Client: A tryptophan sits on a strand of the site on this target, a Bacteroidota protein containing a regulator of ribonuclease activity B domain. The binder is a 65-residue minibinder.

The target sequence is: MQTDLTQLKSIFIKMNEDGFDTKSSLKWSFYFIDTRKDKLELLFRELKDYNYVIEKFDFNKDDEWVLQVSKIDSLTPEKLHKRNIAFNELADFYDAKLYDGWDVEKL

The starting design is: LDPNKPSKLRFSGDTVYVRAGDIEVEMPLPIGLDSEASRKAVEIASGRKALIDEVGELKVRRVKQ

Folding the sequences together gives this model.
Amino acid sequence: MQTDLTQLKSIFIKMNEDGFDTKSSLKWSFYFIDTRKDKLELLFRELKDYNYVIEKFDFNKDDEWVLQVSKIDSLTPEKLHKRNIAFNELADFYDAKLYDGWDVEKL
Amino acid sequence: LDPNKPSKLRFSGDTVYVRAGDIEVEMPLPIGLDSEASRKAVEIASGRKALIDEVGELKVRRVKQ
């Protein structure tokens, strides 16, 4: 996944305009994709130690597994940028197809 | 508690997915960064405004309960 700090700053402005209070805790999800479930299971075992939970883990119509993990957290553009970089590296380490983005949800 | 305010925003590639109520609207990221455009897209998709949608590429789905 490409990640750009300037773009993330603009996204955080939008989040606040849409009523996401980024200075408070929100529910953040992160998405990983691979054709094999076992690679994503190993990836999740590492994330479990950092208090991530599985939000959804399903096989889709494109013959790919999608792992959605979530954490209640308070992020800034800088912290999310670093996390996106770290999750790209995490996907590469486990030989997963890609880190496919993130979402934010109001609690 | 505005029903047109998003409950969830997802970012994947150059696309943002905006969820409000039981619908989710997909838009290109530059357009999706504009909260007024996002609100209009949700209003169009929900049918809450009568003369709204001339955007031929607006993608909308209903979120199952």

How do they meet?

Consultant: The binder's first strand pairs through backbone hydrogen bonds with that tryptophan, Trp102, and with target Val104 and Lys106. Its first helix meets the target helix carrying Ile11, Lys14 and Asp18. All structures and binding outcomes here are computed predictions, not experimental measurements.

Client: In the first round, is the binder substitution p.Asp34Phe a predicted upgrade?

Consultant: No, it's a predicted downgrade. In the binder's first helix, Asp34 only grazes target Lys14, whereas phenylalanine rests against it. Losses elsewhere may outweigh that gain, including binder Leu9 leaving target Lys14 and binder Leu29 leaving target Gln7. The start remains the working design.

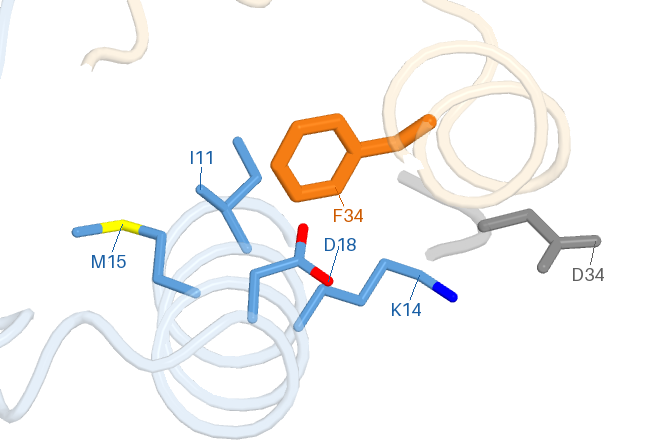
Binder p.Asp34Phe, with the old side chain gray, the new one orange, and target Ile11, Lys14, Met15 and Asp18 blue. Throughout, dashed lines are the polar contacts of just the one model drawn; the text follows the consensus of the predictions, so the two can differ.

Client: Is p.Phe11Trp expected to bind less well?

Consultant: Yes, far less well in the prediction. Phe11, on the binder's pairing strand, nestles against target Ile11 and Trp102. With tryptophan, the binder cannot be placed reliably, which suggests the larger ring doesn't fit.

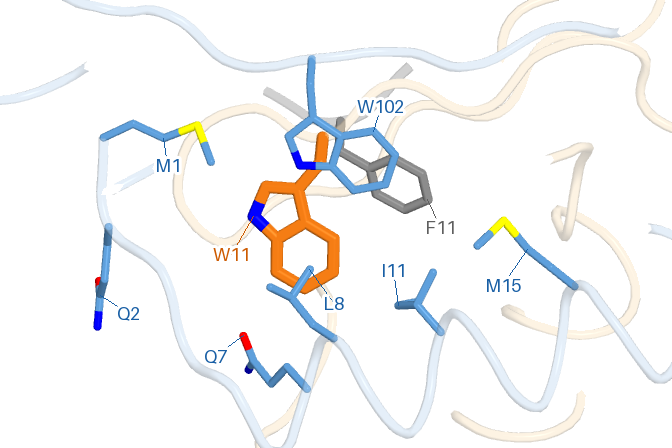
Binder p.Phe11Trp, with target residues including Gln7, Ile11, Met15 and Trp102.

Client: Do p.Arg39Phe and p.Lys40Leu together make the modelled association less stable?

Consultant: No, it becomes more stable in the model, and both enter the working design. Neither helix position holds a lasting contact with the target, before or after. Binder Ser38 gains a hydrogen bond to target Asp18, while binder Gly32 and Ser35 lose theirs to the target helix. These contacts don't explain the gain, and neither substitution can take the credit alone.

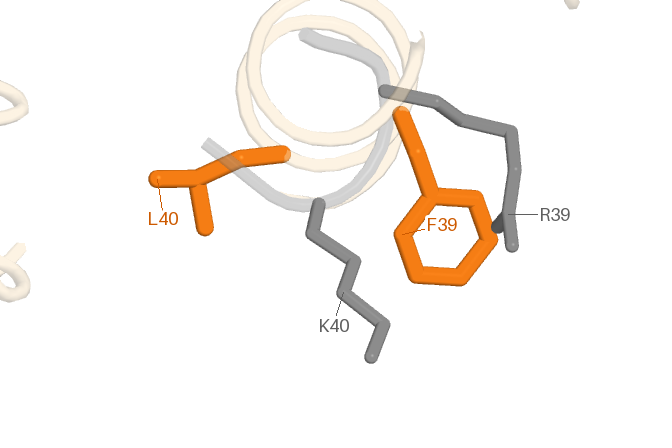
Binder p.Arg39Phe and p.Lys40Leu, with no target residue near enough to draw.

Client: What is the forecast for p.Asp34Phe on this background: tighter, looser or the same?

Consultant: Much tighter, by prediction, so it is kept. Binder Asp34 makes a backbone hydrogen bond to target Lys14; phenylalanine instead lies against both Lys14 and Asp18. The same substitution was unfavorable earlier, so its value depends on the changes at binder positions 39 and 40, perhaps through how the helix sits.

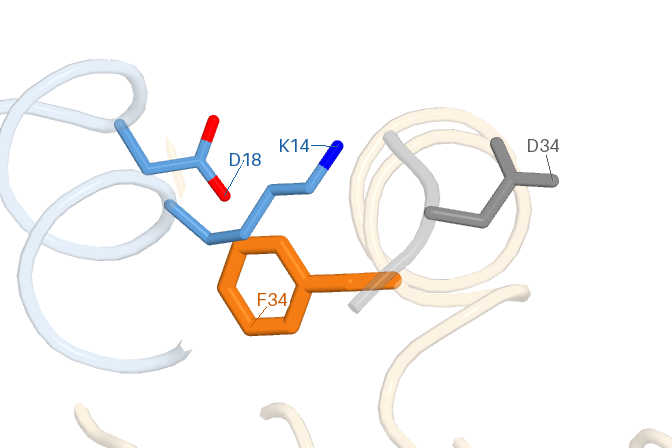
Binder p.Asp34Phe, with target Lys14 and Asp18.

Client: Would p.Gly21Arg hurt the predicted grip?

Consultant: Yes, it is expected to weaken binding. Neither residue settles against the target from this loop, though binder Phe34 loses touch with target Asp18. The loop may need glycine's flexibility, but the contacts leave the cause unclear.

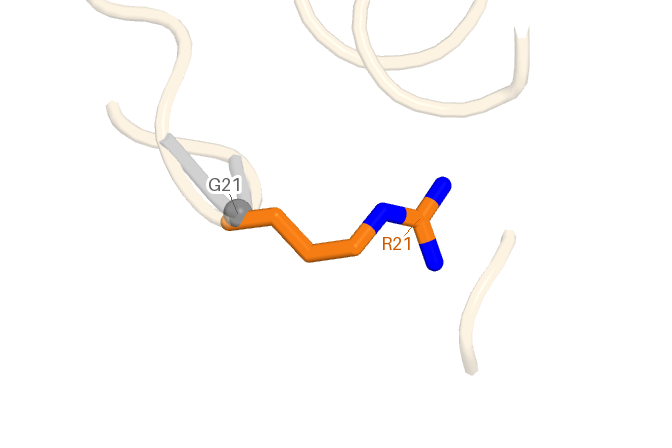
Binder p.Gly21Arg, with no target residue within drawing range.

Client: How does p.Ser7Thr stack up against the working design?

Consultant: Roughly level in predicted binding, and serine stays. Both residues pair with target Lys106 through the strand backbone, which is presumably indifferent to an added methyl group.

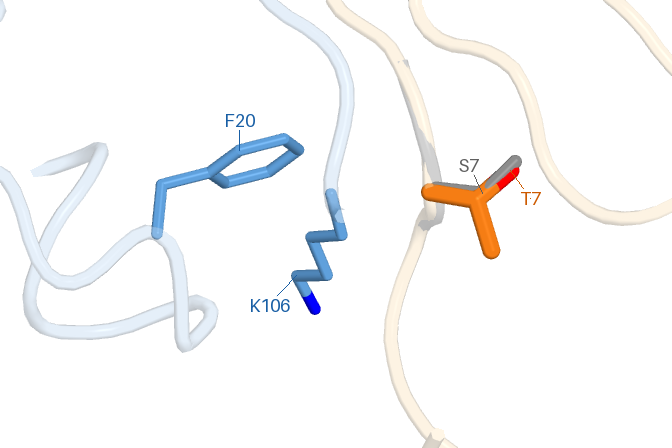
Binder p.Ser7Thr, with target Phe20 and Lys106.

Client: Is the round combining p.Lys8Ile and p.Ile31Arg a computed upgrade?

Consultant: No, it's a large computed downgrade. On the binder strand, isoleucine still lies against target Asp103 and Glu105 but cannot make lysine's salt bridge to Asp103. In the binder helix, arginine gives up Ile31's packing against target Ile11 and Lys14. Either loss could matter, and this round cannot separate them.

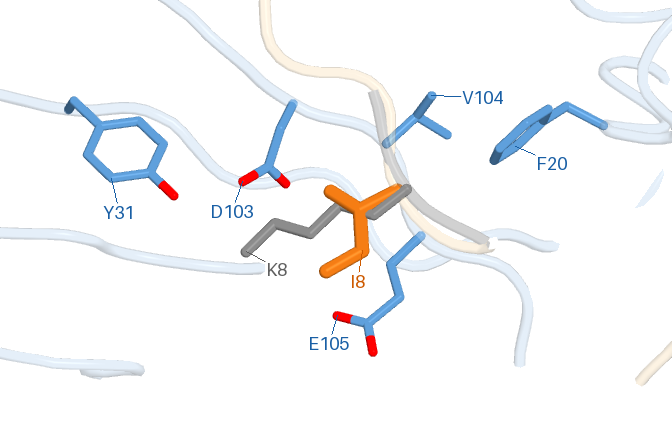
Binder p.Lys8Ile, with target Phe20, Tyr31, Asp103, Val104 and Glu105.

Client: Does p.Asp14Phe bind less well in the model?

Consultant: Yes, modelled binding is far weaker. The loop aspartate just brushes target Met1, while phenylalanine leans on target Gln2. Binder Ile31 loses target Lys14 while gaining Ser10, and binder Phe34 loses target Asp18, so the new contact may come at the price of shifting the helix.

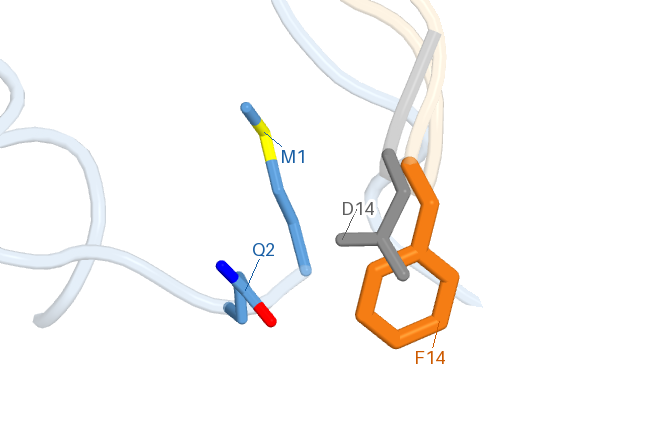
Binder p.Asp14Phe, with target Met1 and Gln2.

Client: Is p.Pro30Ala predicted to destabilize the association?

Consultant: No, predicted stability rises, and alanine joins the working design. The loop proline only skims target Gln7, and alanine has no persistent contact. Next door, binder Ile31 gains packing against target Ser10, possibly because a less rigid loop lets it settle. Binder Phe34 loses target Asp18 here too, so that contact seems dispensable.

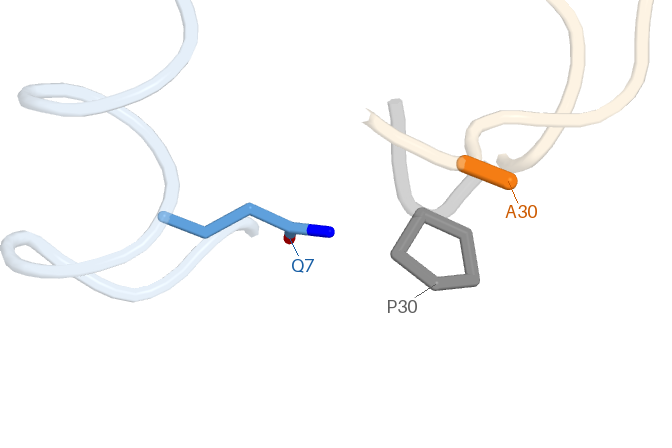
Binder p.Pro30Ala, with target Gln7.

Client: What is the computed verdict on p.Lys8Met: tighter, looser or the same?

Consultant: Much looser, as computed. Methionine preserves the strand's packing against target Asp103 and Glu105 but loses the salt bridge, as isoleucine does. With no second substitution involved, this points to the positive charge as what suits that acidic patch.

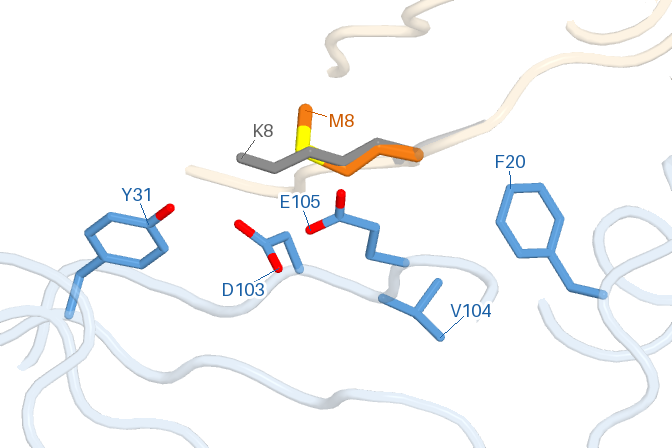
Binder p.Lys8Met, with target residues including Asp103, Val104 and Glu105.

Client: Would p.Leu29Lys hurt the modelled grip?

Consultant: Yes, it is expected to weaken binding sharply. The loop leucine rests against target Gln7; lysine does too and adds a hydrogen bond, while binder Ile31 loses target Ser10. That bond probably cannot repay the cost of putting a charge where a nonpolar side chain sits.

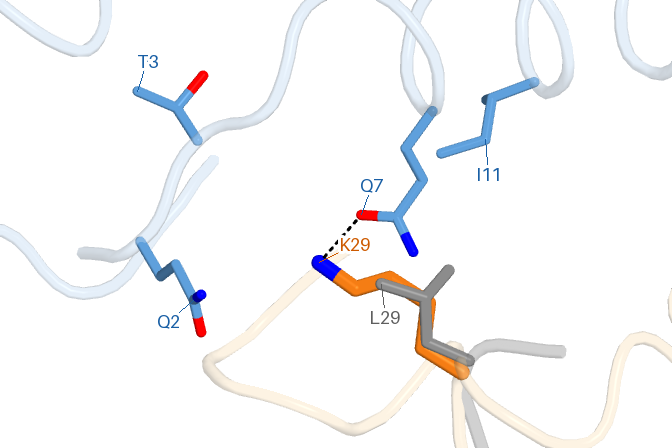
Binder p.Leu29Lys, with target Gln2, Thr3, Gln7 and Ile11.

Client: How do p.Phe11Tyr and p.Ile31Leu together compare with the working design?

Consultant: Far behind it in predicted binding. Tyrosine retains the contacts with target Ile11 and Trp102, reaches Met1 and hydrogen-bonds to Gln7. Leucine, however, loses the hold that binder Ile31 has on target Ser10, Ile11 and Lys14. The added hydroxyl, the altered branching or both could be responsible.

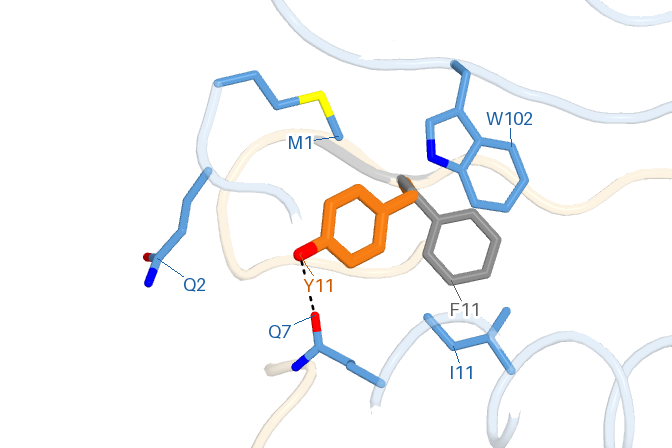
Binder p.Phe11Tyr, with target Met1, Gln2, Gln7, Ile11 and Trp102.

Client: Is p.Ser38Arg an upgrade in the prediction?

Consultant: No, it's a steep predicted downgrade. The helix serine's hydrogen bond to target Asp18 becomes a salt bridge with added packing. That looks favorable, so the contacts don't account for the result; arginine may simply be too bulky here.

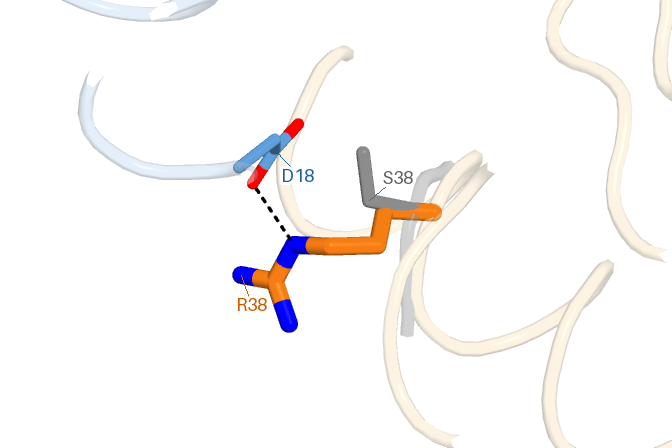
Binder p.Ser38Arg, with target Asp18.

Client: Should we expect p.Leu9His to bind less well?

Consultant: Yes, far less well by prediction. From the binder strand, Leu9 tucks against target Met15, Phe20 and Val104. Histidine leaves no trustworthy bound arrangement, plausibly because its polar ring is a poor match for that hydrophobic cluster.

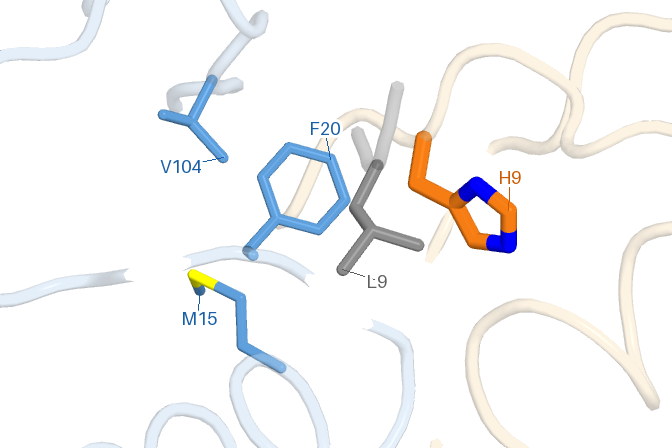
Binder p.Leu9His, with target Met15, Phe20 and Val104.

Client: Does p.Arg10Trp make the computed association less stable?

Consultant: Yes, computed stability falls greatly. Tryptophan keeps this strand position's packing against target Tyr31 and Asp103, but forfeits arginine's salt bridge to Asp100 and hydrogen bond to its backbone. Binder Ile31 also leaves target Ile11 and Lys14. Aromatic bulk apparently cannot replace charge here.

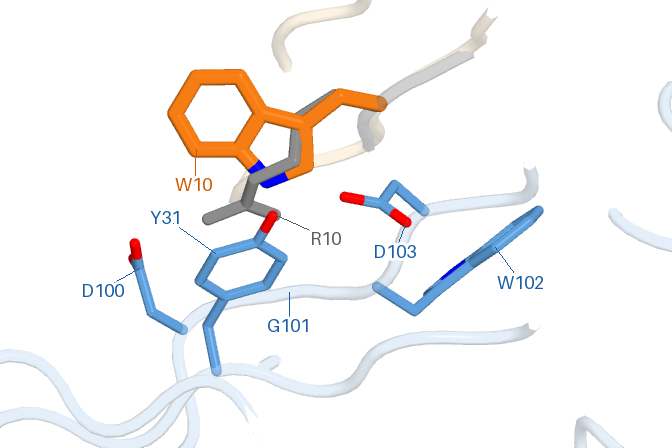
Binder p.Arg10Trp, with target residues including Tyr31, Asp100 and Asp103.

Client: Is p.Ser12His modelled as tighter, looser or the same?

Consultant: Looser, in the model. Like the strand serine, histidine hydrogen-bonds to target Asp100, and it also presses against it. The contacts offer no clear cause, though a small side chain may fit more easily.

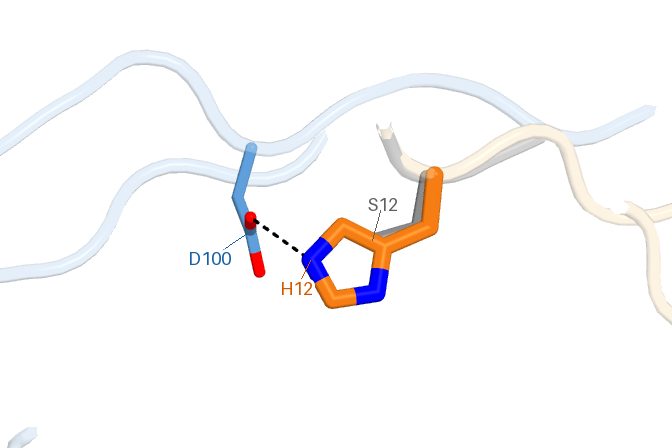
Binder p.Ser12His, with target Asp100.

Client: Which design comes out best overall?

Consultant: The one carrying p.Pro30Ala, p.Asp34Phe, p.Arg39Phe and p.Lys40Leu. It is predicted to bind far better than the start, and its interface is modelled with confidence.

Its sequence is: LDPNKPSKLRFSGDTVYVRAGDIEVEMPLAIGLFSEASFLAVEIASGRKALIDEVGELKVRRVKQ

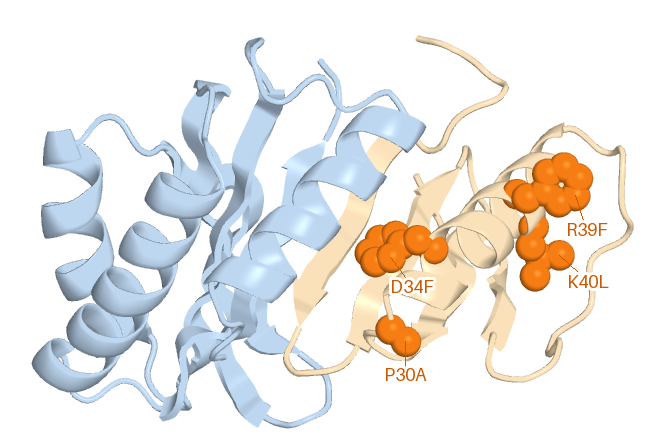
The whole final complex, with the target pale blue, the binder pale orange and side chains that differ from the start as orange spheres.

Client: What does this target want from a binder?

Consultant: The predictions favor a strand paired with target Trp102, Val104 and Lys106, with alternating side-chain chemistry. On one face, binder Leu9 and Phe11 cover hydrophobic target residues. On the other, binder Lys8 and Arg10 offer positive charges to target Asp103 and Asp100, with a small hydrogen-bonding serine at binder position 12.

Against the target helix, they favor nonpolar Leu29, Ile31 and Phe34 on the binder, along with Ala30 and a compact Ser38. Phe34 helps only once binder Phe39 and Leu40 are present, so a rejected substitution can merit another look after its surroundings change.

They disfavor removing the strand's positive charges, putting polar side chains at binder positions 9 or 29, enlarging Phe11, Ser12 or Ser38, and adding bulk at loop positions 14 and 21. An extra contact alone is no assurance of better predicted binding.